# Substitutions in a nanobody against a Thermofilum DUF424 family protein

The target, a DUF424 family protein from Thermofilum: MPASNFLVTEGEVSLILRVHREQGYTIVAICDKELLGRTIVQGDLQLHISEEFFAGDEVDAHDVREIAERISTADSVVAFGEKACKALQRIYPSVSEAVVTVGGVPHVQVFRTLIE

The starting nanobody: EVQLVESGGGLVQPGGSLRLSCAASGRTFGIATMGWFRQAPGKGRELVASINIFIGSIYYPDSVEGRFTISRDNAKRMVYLQMNSLRAEDTAVYYCAAKRGWFLTDDFDYWGQGTQVTVSS

Modelled complex:
């Protein structure tokens, strides 16, 4: 390999993106790929990033256009993980004000009607 | 168009236990958080437990921690509050509430009519 993009050492750049649509309501769930199936613990709080809810398509965290297209019809977007939250912030800068961290894992929710 | 119906309230002696149930019906998809509030006479409504039904995160205020347990049955669209070691100050109307917001600071959108819990000797 002539190598100019040789091994990125800062970890996985992939997100997992899942679209849920039921009863006329659309949720897009996004998480860092490495978080899928994990339970994050802080004190008595537990966050289980369930495969039942989050498993879906692999998407590059830096593909802003694709992520924006996938969430364009969402009534709600939920994101777990540093890469997922940052990807959402690139689309909606105000997201940075709503990010909450538990066990070192940032997460955020955006409603279609709450972007101000 | 989300309806919440509480059950399980009643009269109980101090130190006793009671289990409240909340059934959710209607257009419930997108409801992320359910919780229990209580309102004692002359007081404001206070949150006593909440759960995110997708990821299972749970919150209790200090006044009930260790005595109350919230749980869920997503298949039945049910949320429960197990109340143990009840005290006179737990006497209140208990309300089931639900919201599409995932986080503690989001307001609750839907409310039940309430169920009375009375703790007296």
């Amino acid at each position: 390999m002539p190598a100019s993009n040789f091994l990125v050492t800062e970890g996985e750049v992939s997100l997992i993106l899942r679209v849920h649509r039921e009863q006329g309501y659309t949720i897009v769930a996004i998480c860092d790929k490495e978080l899928l199936g994990r339970t994050i613990v802080q004190g008595d709080l537990q966050l289980h990033i369930s495969e039942e809810f989050f498993a879906g398509d692999e998407v590059d965290a830096h593909d802003v256009r694709e992520i924006a297209e996938r969430i364009s019809t969402a009534d709600s977007v939920v994101a777990f993980g540093e890469k997922a939250c940052k990807a959402l912030q690139r689309i909606y800068p105000s997201v940075s004000e709503a990010v909450v961290t538990v066990g070192g894992v940032p997460h955020v929710q955006v409603f279609r009607t709450l972007i101000e | 168009e989300v309806q919440l119906v509480e059950s399980g309230g009643g009269l109980v002696q101090p130190g006793g236990s009671l289990r409240l149930s909340c059934a959710a019906s209607g257009r419930t998809f997108g409801i992320a958080t359910m919780g229990w509030f209580r309102q004692a006479p002359g007081k404001g409504r206070e949150l006593v437990a909440s759960i995110n039904i997708f990821i299972g995160s749970i919150y209790y205020p200090d006044s009930v921690e260790g005595r109350f347990t919230i749980s869920r049955d997503n298949a039945k669209r049910m949320v429960y509050l197990q109340m143990n070691s009840l005290r006179a100050e737990d006497t209140a109307v208990y309300y089931c509430a639900a919201k599409r917001g995932w986080f503690l600071t989001d307001d609750f959108d839907y409310w039940g009519q309430g169920t009375q819990v009375t703790v007296s000797s």

The site lies mostly on the target's strands. From the binder's CDR1, Phe29 rests against target His20, Glu22, Gln23, Tyr25 and Ile27. From CDR2, Phe54 and Ile55 cover target Ile27, Leu47 and Phe53. From CDR3, Arg100, Trp102 and Phe103 gather around target Gln109.

Numbering is sequential along each chain and follows no antibody scheme. All structures and outcomes here come from a structural model, so they are plausible predictions that no measurement has checked. Each mutant is made from the incumbent, the best design so far, and compared with it.

## G26P

Proline at binder position 26 is predicted to bind more weakly. The original CDR1 glycine only grazes target Gln23, yet the mutant has no reliable pose. Proline may restrict a backbone conformation the loop needs.

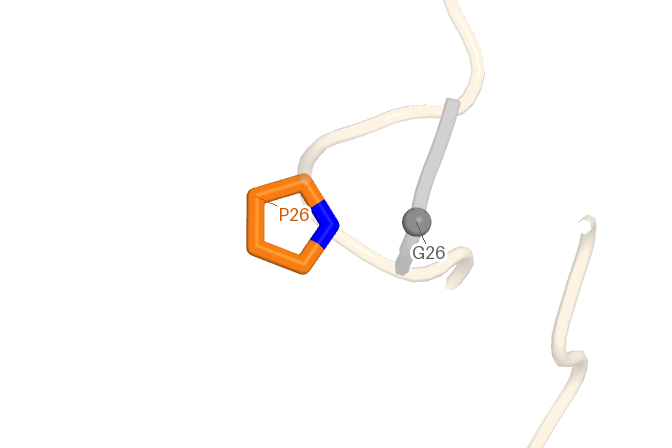
G26P overlaid on the incumbent's pose, with the old residue gray and the new one orange; target residues, otherwise blue, are too distant to be drawn. The close-ups each come from a single predicted structure, whose polar contacts are dashed; the text follows the consensus of the predictions, so the two can differ.

## G26T

This mutant is predicted to bind much more weakly. The model cannot place it with confidence, and Gly26's light touch on target Gln23 hardly explains why. A branched side chain may also hinder the turn of the loop.

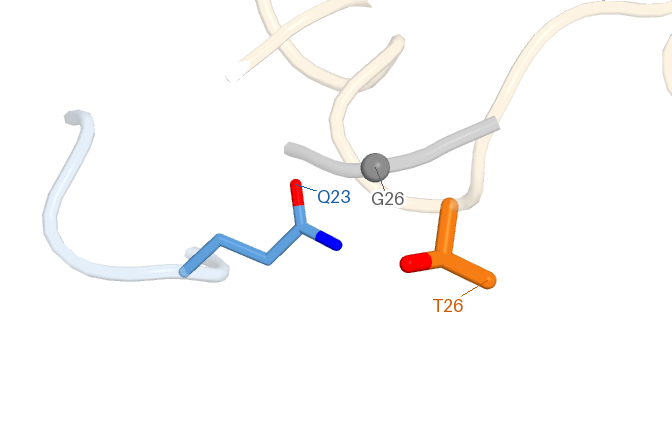
G26T overlaid on the incumbent's pose, beside target Gln23.

## I55R

With arginine here in CDR2, predicted binding is much weaker. Binder Ile55 sits against target Leu47, whereas the mutant finds no dependable pose. A long, charged side chain probably suits this hydrophobic spot poorly.

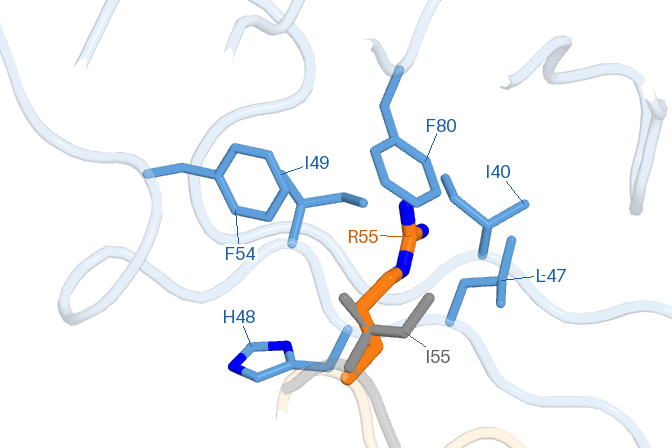
I55R overlaid on the incumbent's pose, near target Leu47, His48, Ile49, Phe54 and Phe80.

## W102T

The threonine mutant is expected to bind much more weakly. In CDR3, Trp102 spans target Phe53, Val78, Phe80 and Gln109, and its backbone hydrogen-bonds to Gln109. Threonine yields no trustworthy pose and is presumably too small to cover this largely nonpolar patch.

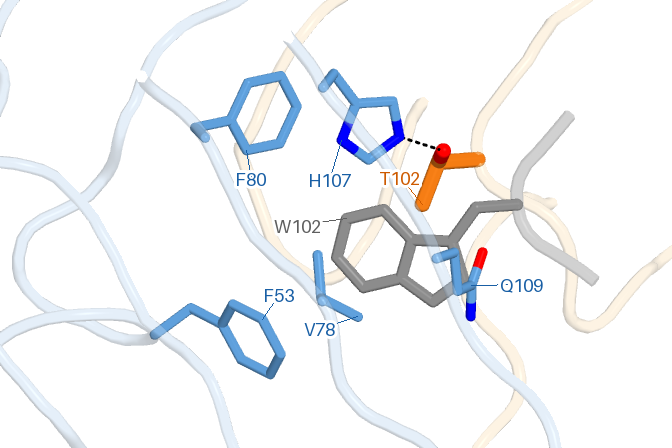
W102T with target Phe53, Val78, Phe80, His107 and Gln109.

## F103L

This CDR3 mutant is predicted to bind more tightly and becomes the incumbent. Binder Phe103 lies along target His107, Val108 and Gln109. Leucine keeps His107 and trades the others for Val100. Its smaller, branched side chain may fit these strands better than a flat ring while remaining hydrophobic.

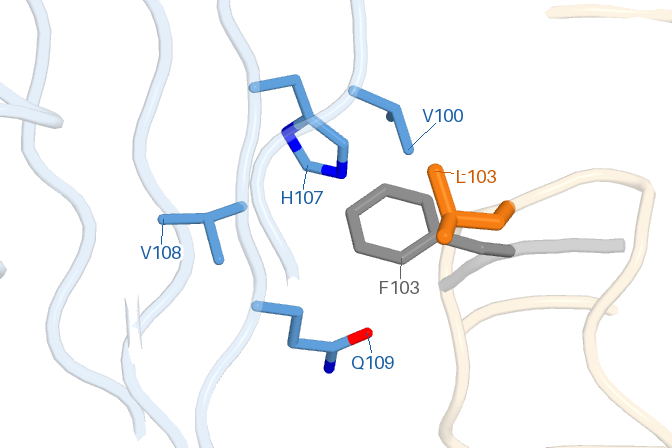
F103L with target Val100, His107, Val108 and Gln109.

## W102L

Modelled binding is much weaker than for the F103L incumbent. There, binder Trp102 touches target Phe54 as well as its earlier partners, but with leucine no convincing pose emerges. Taken with W102T, this suggests that hydrophobicity alone is insufficient and that the patch favors a broad aromatic ring.

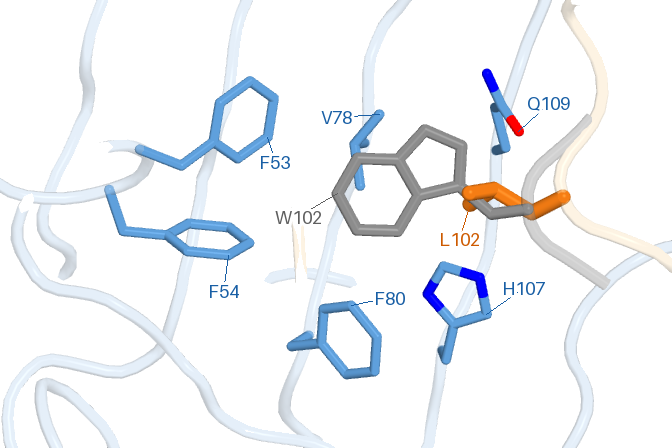
W102L with target Phe53, Phe54, Val78, Phe80, His107 and Gln109.

## G26L

The model predicts much weaker binding for this substitution. Binder Gly26 merely brushes target Gln23, and the mutant's placement is again uncertain. Glycine's backbone freedom could account for all the results here, though the contacts do not say why proline costs less than threonine or leucine.

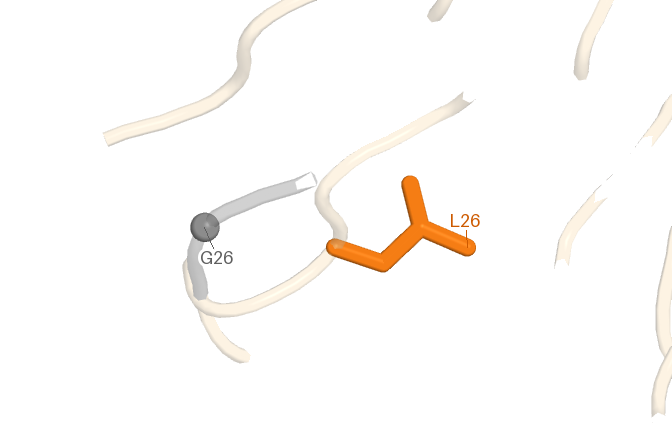
G26L overlaid on the incumbent's pose, with no target residue near enough to be drawn.

## T28G

Removing this CDR1 side chain is predicted to weaken binding. The backbone of binder Thr28 hydrogen-bonds to target Gln23, while glycine holds no lasting contact. Neighboring Phe29 also loses target His20, Arg21 and Glu22, so threonine probably steadies the stretch of loop that presents the ring.

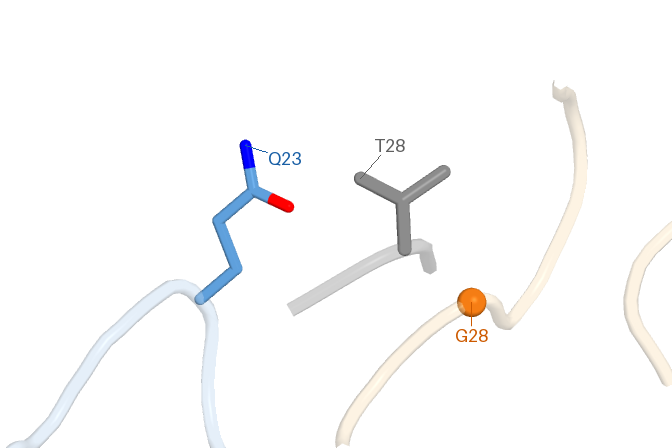
T28G beside target Gln23.

## F54N

The asparagine mutant is expected to bind more weakly. Binder Phe54, in CDR2, bridges target Ile27 and Phe53, and asparagine retains only Phe53. Binder Ser57 and Leu104 pick up target Leu47 and Leu45, respectively, but this apparently does not repay the lost hydrophobic cover.

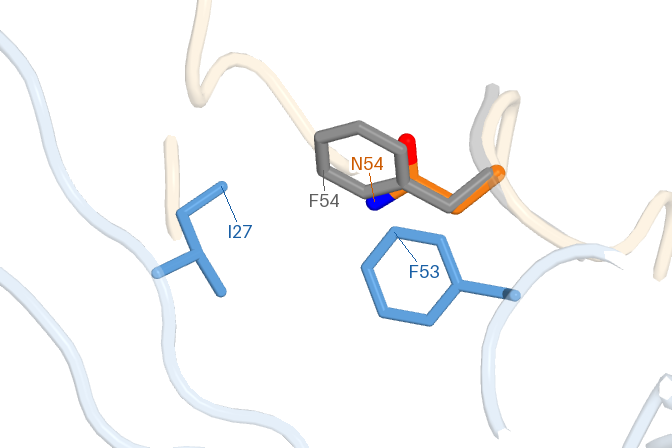
Binder substitution F54N with target Ile27 and Phe53.

## F29R

Arginine at this CDR1 position gives weaker predicted binding. The incumbent's Phe29 lies across target His20 through Gln23, Tyr25 and Ile27, with a backbone hydrogen bond to Gln23. Arginine keeps only the packing against Gln23 and Tyr25. Binder Arg27 and Thr28 also lose their hydrogen bonds to Gln23, and Arg100 leaves Tyr25.

New contacts from binder Ser57, Tyr59 and Leu104 to target His48, Asp44 and Leu45 do not make up the difference. The ring seems to anchor its whole loop.

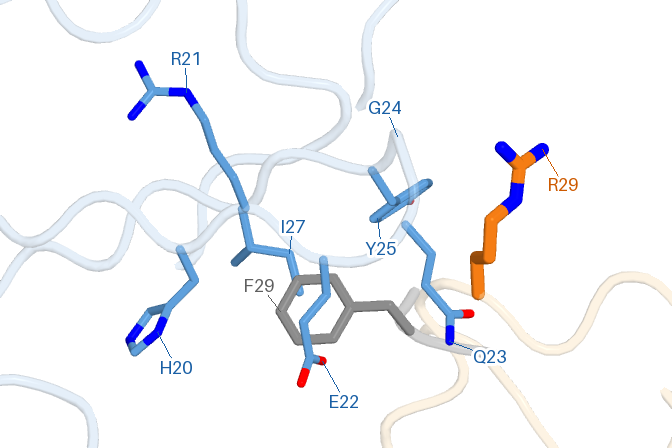
F29R with target His20 through Tyr25, and Ile27.

## F29Q

This mutant is also predicted to bind more weakly. Glutamine meets target Glu22 and Tyr25 and hydrogen-bonds to Gln23, but gives up the ring's contacts with His20, Arg21 and Ile27. Binder Arg27, Thr28 and Arg100 suffer the same losses as in F29R, while Tyr59 and Leu103 gain target Asp44 and Val102. A polar contact appears to be a poor exchange for broad packing.

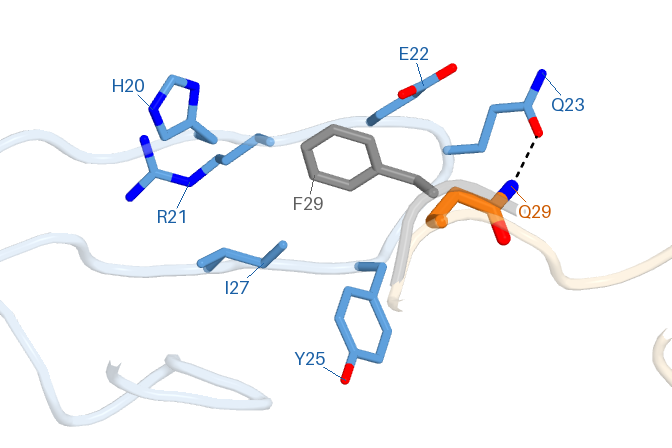
F29Q with target His20 through Gln23, Tyr25 and Ile27.

## S57G

Computed binding is weaker with glycine at this CDR2 position. Both residues only skim target Leu45, Gln46 and Leu47. Binder Ile55 gains a backbone hydrogen bond with target His48 and contact with Phe80, while binder Leu103 loses target His107. These mixed changes do not clearly explain the result.

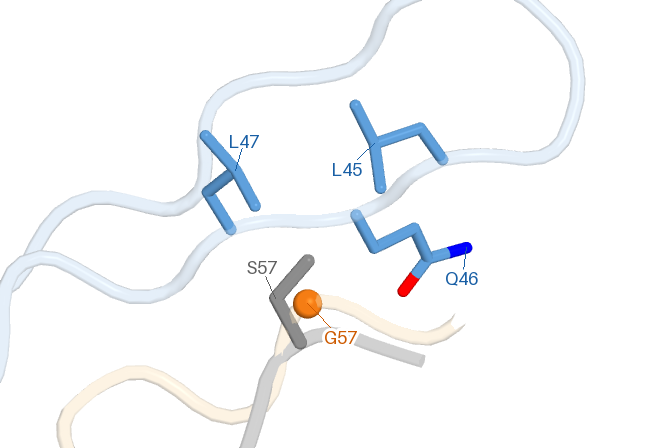
S57G with target Leu45, Gln46 and Leu47.

## F29L

The leucine mutant is predicted to bind much more weakly. Where binder Phe29 spreads from target His20 to Ile27, leucine leaves the model without a reliable pose. Ring shape therefore seems to matter beyond hydrophobicity, although why leucine fares worse than the polar replacements is unclear.

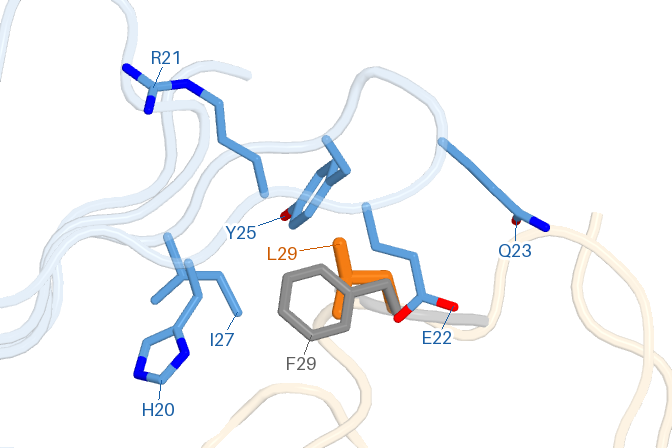
F29L with target His20 through Gln23, Tyr25 and Ile27.

## L104P

With this CDR3 proline the nanobody is predicted to bind more tightly, and L104P joins F103L in the incumbent. Binder Leu104 has no persistent target contact, whereas proline rests on target Leu45. Binder Tyr59 gains target Asp44, and Leu103 shifts from target Val100 to Val102. Binder Arg27 loses its hydrogen bond to target Gln23, and Arg100 its packing against Tyr25.

Proline may both supply a compact nonpolar surface and stiffen the loop in a useful shape.

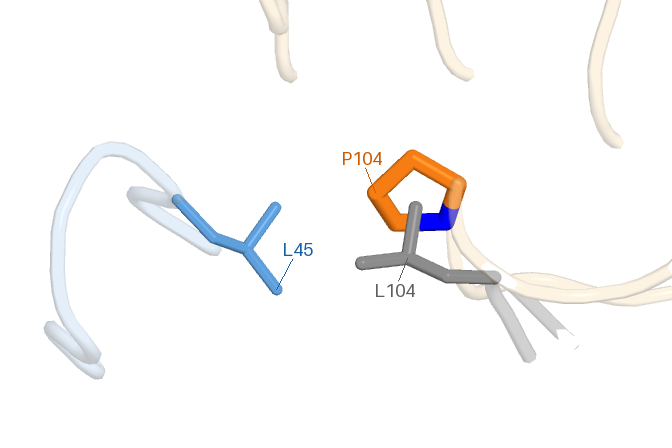
L104P beside target Leu45.

## L103Y

Against the new incumbent, this mutant is expected to bind more weakly. Binder Leu103 touches target Val102 and His107, and tyrosine keeps only Val102. As with the original phenylalanine, an aromatic ring seems to fit here less well than leucine.

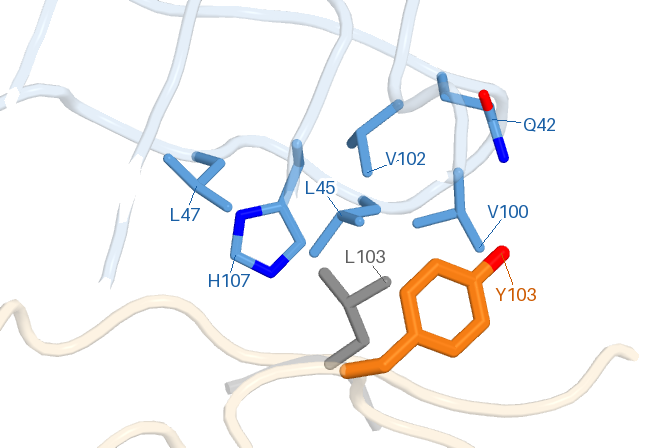
L103Y with target Gln42, Leu45, Leu47, Val100, Val102 and His107.

## F29N

Asparagine here is predicted to weaken binding. Of binder Phe29's partners only target Tyr25 remains, and binder Thr28 loses its backbone hydrogen bond to target Gln23. A short amide probably cannot span the surface that the ring covers.

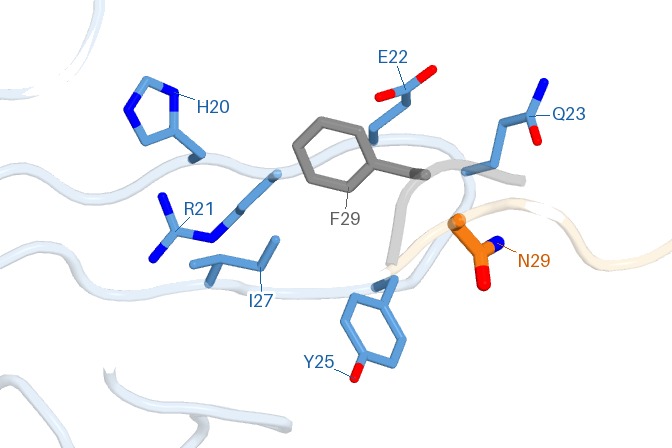
F29N with target His20 through Gln23, Tyr25 and Ile27.

## The final design

The best design carries F103L and L104P: EVQLVESGGGLVQPGGSLRLSCAASGRTFGIATMGWFRQAPGKGRELVASINIFIGSIYYPDSVEGRFTISRDNAKRMVYLQMNSLRAEDTAVYYCAAKRGWLPTDDFDYWGQGTQVTVSS

It is predicted to bind much more tightly than the starting nanobody, with moderate confidence in the modelled interface.

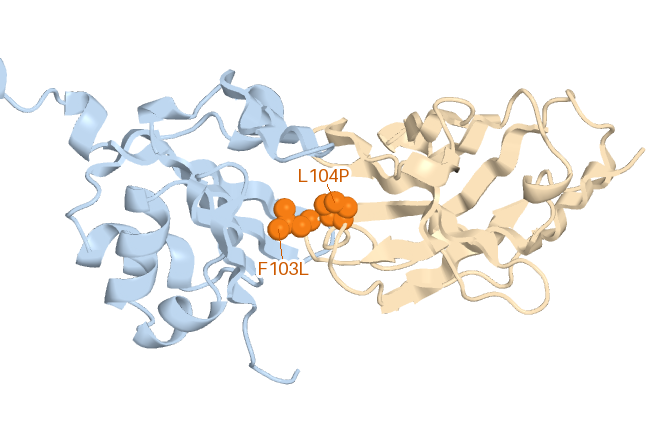
The final complex, with the target pale blue, the binder pale orange, and the F103L and L104P side chains as orange spheres.

## What this target wants

The predictions favor aromatic side chains at binder positions 29, 54 and 102. Phe29 covers the target surface around His20, Tyr25 and Ile27, Phe54 bridges target Ile27 and Phe53, and Trp102 lies on target Phe53, Phe54, Val78 and Phe80. Beside them, aliphatic residues do best: Ile55 on target Leu47, Leu103 on target Val102 and His107, and Pro104 on target Leu45. Backbone hydrogen bonds tie CDR1 to target Gln23 and CDR3 to target Gln109.

The predictions also favor keeping binder Gly26, Thr28 and Ser57, perhaps for loop shape. They argue against replacing the aromatic anchors with polar residues, or even with leucine at 29 and 102, and against arginine at 55 or an aromatic ring at 103.